Engineer: A tyrosine sits amid the strands of our site on a bacterial 5-carboxymethyl-2-hydroxymuconate isomerase, facing a helical minibinder of 66 residues.

The target is: MPHVILEGPLDLQQFCATYKPVVKQHDGEILKLLQAYLSTRGDEALIEAIAIQNGYPVRFLVQILSRNNRTTVKLYPGTDPEKTNGVKKIIGIVARQLKACSSGVQYGANNLGEFLLE

The starting binder is: MSEKEKRFHKNMEKLLDRLEKEGVFSPKRIREAKETLKWFRNNVPLKNDGAELIPLLIRILKGGDQ

Structure prediction before any mutation:
């Protein structure tokens, strides 16, 4: 299962409050981040996502769990997409957005490798 | 959770059960919609009588076919 851990303080409520949908398009691949939904406790969020390759769409939810200065970005277990490169790239985009809005946060354990690189 | 919220979630669960019996949507898509509804029940208060949640569940049921 694709995942990224971010170590350090992260304000998930602020991230969701400034969150904007994203569309990235490269060579027959379209990656979309759509609506975000924050939990009442502010320690969990879901983001609706679509990865389209050659016209074949994969719709899923990204889960963000943020507790004790540790934030995990992963697939929501309630959806079960094929783990394509597009799906992994979407996890990477979310992780980069969280890091960009959170000074002092560093990448921890992950299995994305080059999908975290810009 | 308010009685209005409880009734909304109960009614949505019954609807998904009926849709499952009718076979219009794949079993995988039904399961995903049910799990997502459960996440919202447990994590997000009902807003605007489900104005955001209902379209999300519809998109999940339809998957990428749209």
């Amino acid at each position: 299962m694709p995942h990224v851990i971010l170590e350090g303080p992260l304000d998930l409520q602020q991230f969701c409050a400034t969150y904007k949908p994203v569309v990235k398009q490269h060579d027959g691949e379209i990656l979309k981040l759509l609506q975000a939904y924050l939990s009442t406790r502010g320690d969990e969020a879901l983001i609706e996502a679509i990865a389209i390759q050659n016209g074949y769409p994969v719709r899923f939810l990204v889960q963000i769990l943020s507790r004790n200065n540790r934030t995990t970005v992963k697939l929501y277990p309630g959806t079960d997409p094929e783990k394509t490169n597009g799906v992994k790239k979407i996890i990477g985009i979310v992780a980069r957005q969280l890091k960009a809005c959170s000074s002092g946060v560093q990448y921890g354990a992950n299995n994305l490798g080059e999908f975290l690189l810009e | 959770m308010s009685e209005k919220e409880k009734r909304f979630h109960k009614n949505m669960e019954k609807l998904l059960d009926r849709l499952e019996k009718e076979g219009v949507f794949s079993p995988k898509r039904i399961r995903e919609a049910k799990e997502t509804l459960k996440w919202f029940r447990n994590n997000v208060p009902l807003k605007n009588d489900g104005a955001e949640l209902i379209p999300l569940l519809i998109r999940i049921l339809k998957g990428g076919d749209q």

How do they meet?

Analyst: That tyrosine, target Y37, touches binder W39 and F40 on helix 2 and L56 on helix 3. Helix 2 also reaches the target loops around T40 and D80. All the structures and binding effects we discuss are computed predictions, with no laboratory measurement behind them.

Engineer: Call the best design so far the parent sequence. What about E35->M + N43->D in helix 2? E35 touches target G78 and bonds to Y76 through its backbone, while N43 meets target S39 and T40.

Analyst: The pair is predicted to be strongly damaging. The backbone hydrogen bonds survive, but D43 loses the packing against target S39. Its charge may also be unwelcome near target E44, though neither edit is isolated.

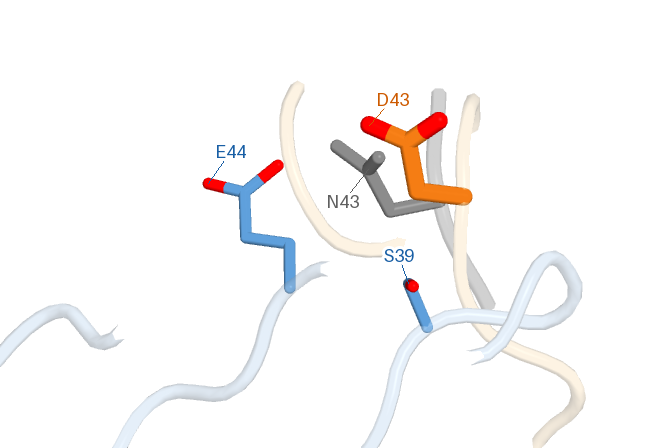
N43->D near target S39 and E44, with the old side chain gray, the new one orange and target residues blue. Dashes in these pictures mark polar contacts in a single prediction; the text follows the consensus of the predictions, so the two can differ.

Engineer: E32, in helix 2, rests on target T79 and hydrogen bonds to the D80 backbone. I60, in helix 3, grazes target R59. How does E32->R + I60->Q fare?

Analyst: It is predicted to be damaging. R32 keeps target T79 but bonds to the backbone of target R59 instead, and Q60 makes only glancing contacts. The new bond may be a poor substitute for the old.

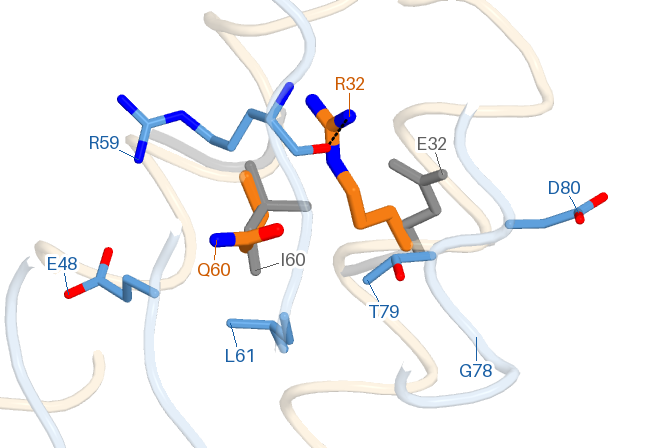
E32->R + I60->Q among target E48, R59, L61, T79 and D80.

Engineer: And E32->Y + E35->M + N43->Q + G64->F? The first three positions contact the target loops, and G64, in the binder's tail, brushes target P57.

Analyst: Severely damaging, by the prediction. F64 gains packing on target R59, F60 and T79, but binder positions 28 and 32 lose their bonds to the target D80 backbone, and W39 leaves target Y76. The added contacts apparently cannot make up for this.

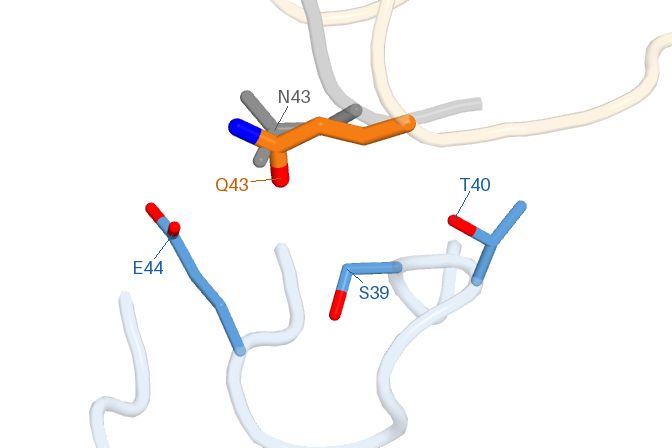
N43->Q beside target S39, T40 and E44.

Engineer: Consider F40->L + N43->F + E52->D + L56->I. F40 and L56 lie against target Y37, L56 also meets target E48, E52 skims Y37 from helix 3, and N43 bonds to target T40.

Analyst: This design is predicted to be heavily damaging, and the binder has no reliable placement. Reshaping two partners of target Y37 could be responsible, but there are no contacts to check.

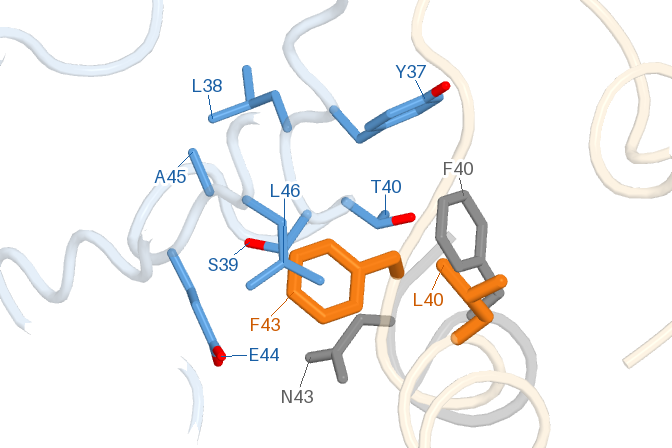
N43->F + F40->L overlaid on the parent pose, near target Y37, S39, T40 and L46.

Engineer: What of K28->V + E32->D + F40->L + E52->D? K28, in helix 2, joins E32 in bonding to the target D80 backbone, and the other two border target Y37.

Analyst: The prediction is strongly damaging, with the docking uncertain. All four side chains get smaller, so some may fall short of their partners.

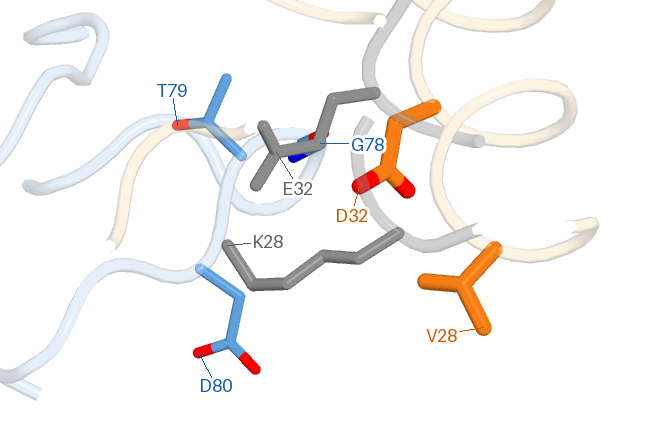
E32->D + K28->V by target G78, T79 and D80.

Engineer: Suppose E32->Q + E52->R, changing the glutamate bonded to target D80 and the one just touching target Y37.

Analyst: That is predicted to be very damaging. R52 gains a salt bridge to target E48, a hydrogen bond to Y37 and packing on Q35. However, Q32 trades target T79 and D80 for G78, and K28 stops packing on D80. Those losses may outweigh the gains.

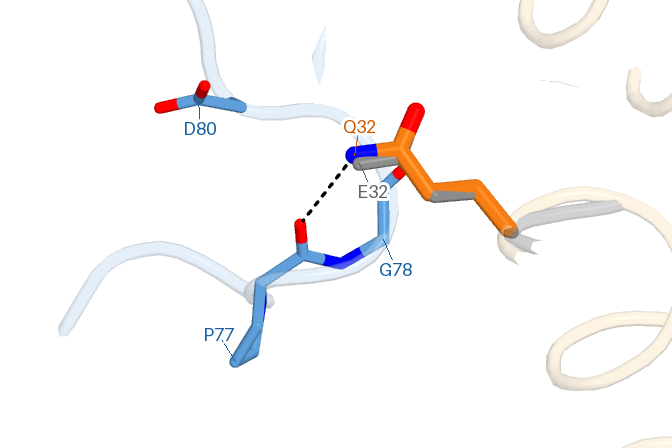
E32->Q near target P77, G78 and D80, with the parent binder overlaid on the new pose.

Engineer: W39 nestles among target Y37, E44, L46 and Y76, hydrogen bonding to E44. What happens with E32->N + W39->N + N43->H + I60->N, which also alters neighbors of target D80, T40 and R59?

Analyst: The set is predicted to be severely damaging, and no dependable complex emerges. Asparagine cannot cover the surface that a tryptophan ring does, which plausibly contributes.

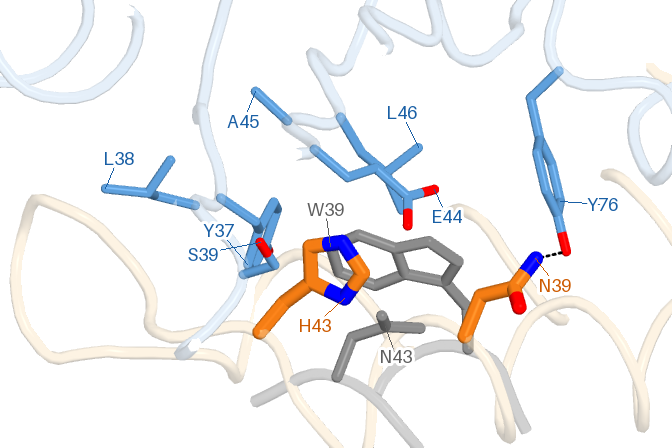
W39->N + N43->H with target Y37, S39, E44, L46 and Y76.

Engineer: How about just K28->L + E32->N, the two residues bonded to the target D80 backbone?

Analyst: Strongly damaging is the prediction, again without a settled pose. Since the rest of the binder is unchanged, I infer that this pair helps anchor helix 2. Leucine's side chain cannot hydrogen bond, and asparagine has less reach than glutamate.

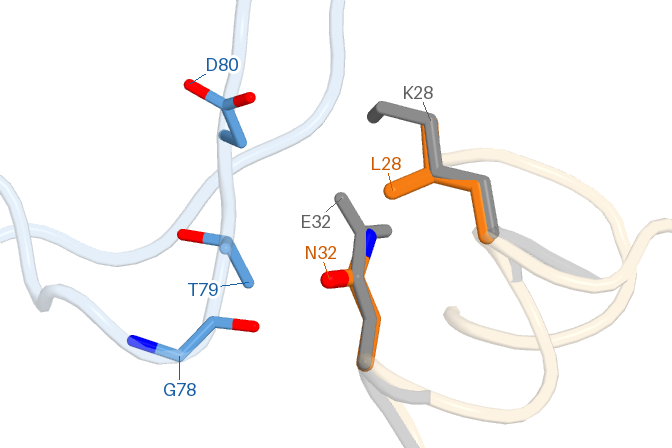
E32->N + K28->L overlaid on the parent pose, beside target G78, T79 and D80.

Engineer: V44, in the loop after helix 2, lightly touches target L38, S39 and T40. I54, in helix 3, has no lasting target contact. What does V44->A + I54->T do?

Analyst: It is predicted to be advantageous and becomes the parent sequence. A44 grazes target L38 and T40, T54 stays off the interface, and N43 stops packing on target S39. The contacts do not explain the gain, but they suggest that S39 packing is dispensable for N43.

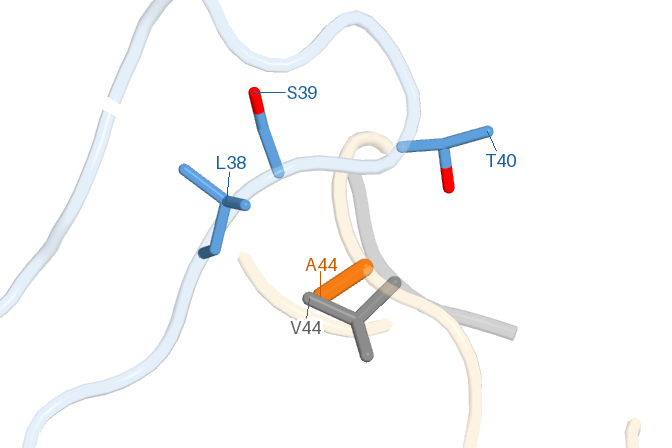
V44->A next to target L38, S39 and T40.

Engineer: From there, A44->R + E52->N? A44 skims target L38 and T40, and E52 skims target Q35 and Y37.

Analyst: Those edits are predicted to be damaging. R44 reaches target Y37 and N52 still brushes it, but binder T36 comes off target L61. A bulkier loop residue might shift helix 2.

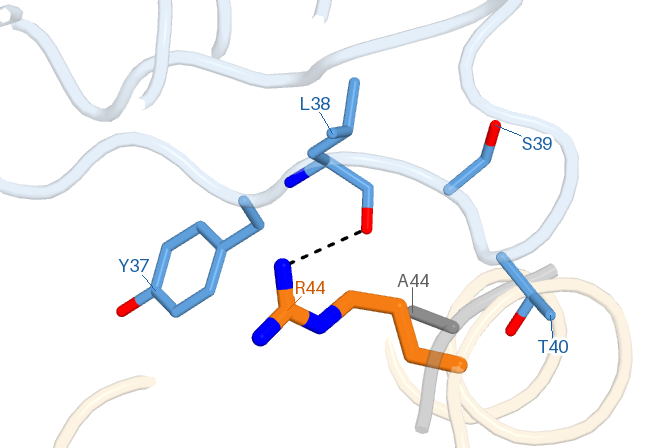
A44->R with target Y37, L38, S39 and T40.

Engineer: And T54->I + P55->S, at two helix 3 positions that make no consistent contact with the target?

Analyst: They are predicted to be tolerated, with essentially no change, so the parent sequence stays. Neither new residue engages the target. Restoring I54 without cost hints that A44 drives the earlier gain, though S55 clouds the comparison.

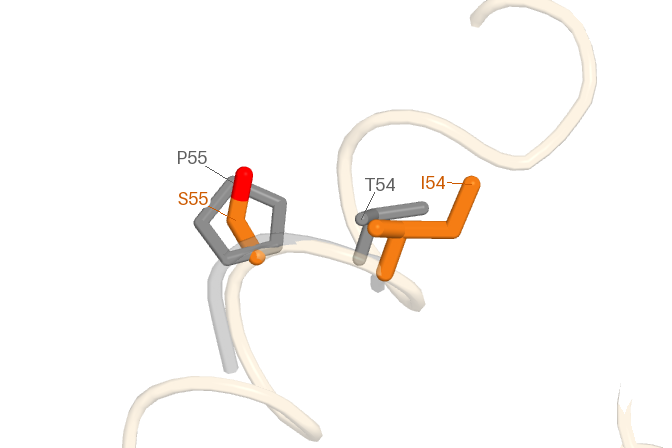
T54->I + P55->S, with no target residue near enough to draw.

Engineer: What about E32->P + A44->G? E32 holds target T79 and D80, while A44 has its light touch on target L38 and T40.

Analyst: This pair is predicted to be greatly damaging. P32 hardly meets the target loop, K28 also loses its bond to target D80, and G44 only grazes target T40. Proline lacks a backbone amide hydrogen and may distort helix 2.

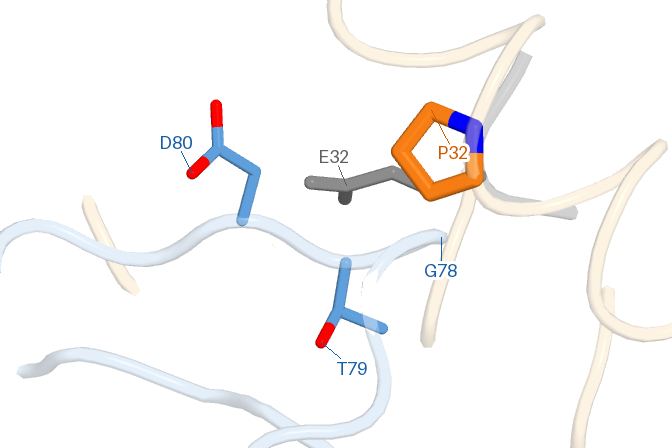
E32->P facing target G78, T79 and D80.

Engineer: Take E32->I + E35->D, at the two glutamates lining the target loop from Y76 to D80.

Analyst: It comes out as strongly damaging in the prediction. I32 packs against target G78 and T79 without bonding to D80, and D35 keeps its backbone bond to target Y76 but loses G78. Packing alone seems insufficient at position 32.

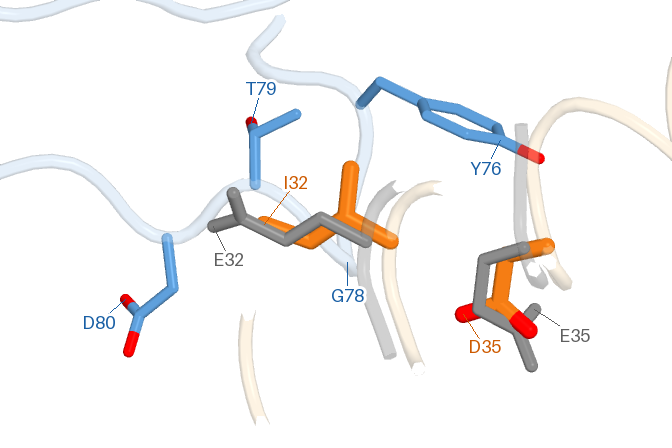
E32->I + E35->D along target Y76, G78, T79 and D80.

Engineer: Binder R59 forms a salt bridge with target E48 while lying against the like-charged target R59. How does F40->M + L56->W + R59->M + G64->S fare, given that F40 and L56 cover target Y37 and G64 grazes target P57?

Analyst: It is predicted to be severely damaging, leaving no trustworthy arrangement. Methionine would remove the repulsion but also the salt bridge, and tryptophan may crowd target Y37. The individual effects cannot be separated.

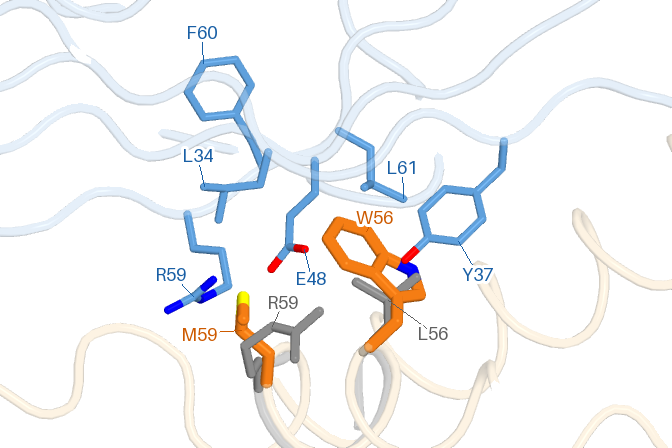
L56->W + R59->M overlaid on the parent pose, near target Y37, E48, R59 and L61.

Engineer: T36, in helix 2, sits on target L61, and the loop residue P45 sits on target T40. What of T36->I + P45->K?

Analyst: The design is predicted to be advantageous, and both edits enter the parent sequence. I36 keeps target L61, K45 only brushes target T40, and binder I60 now packs against target R59. Isoleucine probably suits a leucine neighbor better than polar threonine does, although K45 may contribute.

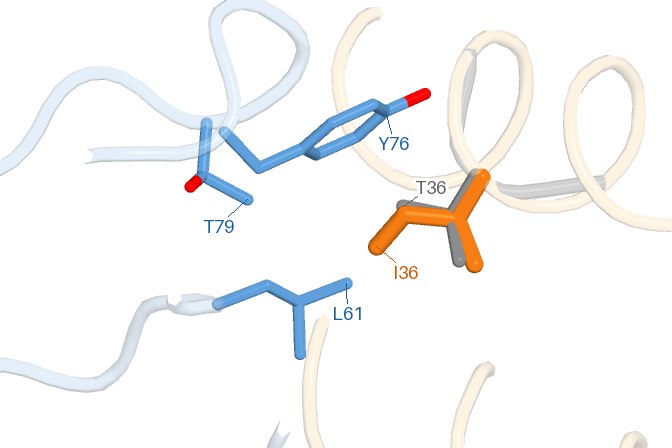
T36->I beside target L61, Y76 and T79.

Engineer: And L15->E + E35->A + P55->S + D65->E? L15, in helix 1, and P55 lack stable target contacts. E35 meets target Y76 and G78, and D65, in the tail, grazes target P57.

Analyst: Together they are predicted to be advantageous, so all four are carried forward. E65 forms a salt bridge with target K32, perhaps through its extra length, and E52 settles against target Y37. A35 retains both contacts, suggesting that they need no long side chain. No single edit can take the credit.

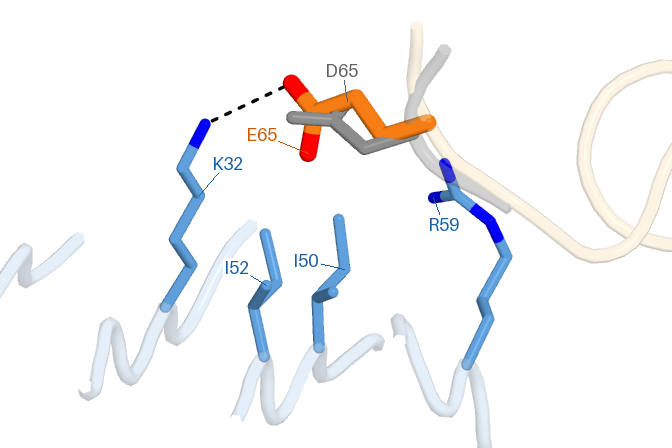
D65->E near target K32, I50, I52 and R59.

Engineer: What about K28->Q + F40->K? K28 bonds to the target D80 backbone, and F40 lies on target Y37.

Analyst: That is predicted to be strongly damaging, with no clear binding pose. Glutamine may lose lysine's hold on the loop, while K40 puts a charge where two aromatic rings meet in the parent sequence. Either could account for it.

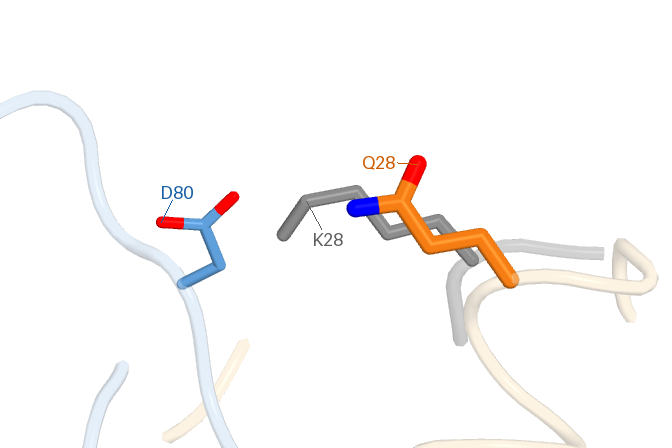
K28->Q overlaid on the parent pose, beside target D80.

Engineer: Which design is best overall?

Analyst: The one carrying L15->E + E35->A + T36->I + V44->A + P45->K + I54->T + P55->S + D65->E. Against the start it is predicted to be strongly advantageous, with a confidently modelled interface.

Its sequence is: MSEKEKRFHKNMEKELDRLEKEGVFSPKRIREAKAILKWFRNNAKLKNDGAELTSLLIRILKGGEQ

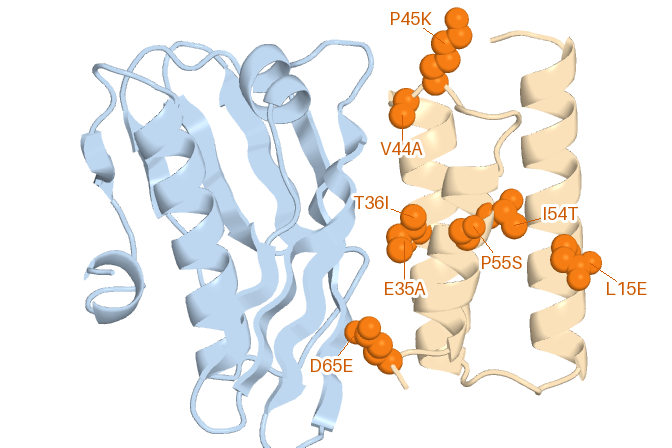
The whole final complex, with the target pale blue, the binder pale orange and side chains that differ from the start as orange spheres.

Engineer: So what does this target want from a binder?

Analyst: The predictions favor a nonpolar center with polar anchors around it. In the center, aromatic W39 and F40 and aliphatic L56 surround target Y37, W39 also bonds to target E44, and I36 covers target L61. At one end of helix 2, the long, charged K28 and E32 bond to the target D80 backbone. At the other, the N43 backbone pairs with target T40. Binder R59 and E65 supply opposite charges for target E48 and K32, and alanine suffices at binder positions 35 and 44.

The predictions disfavor giving up the D80 bonds for contacts elsewhere, and replacing the central aromatics. Every design that alters binder K28, E32, F40 or N43 is predicted to be damaging, though always alongside other edits, so the safer course is to keep them.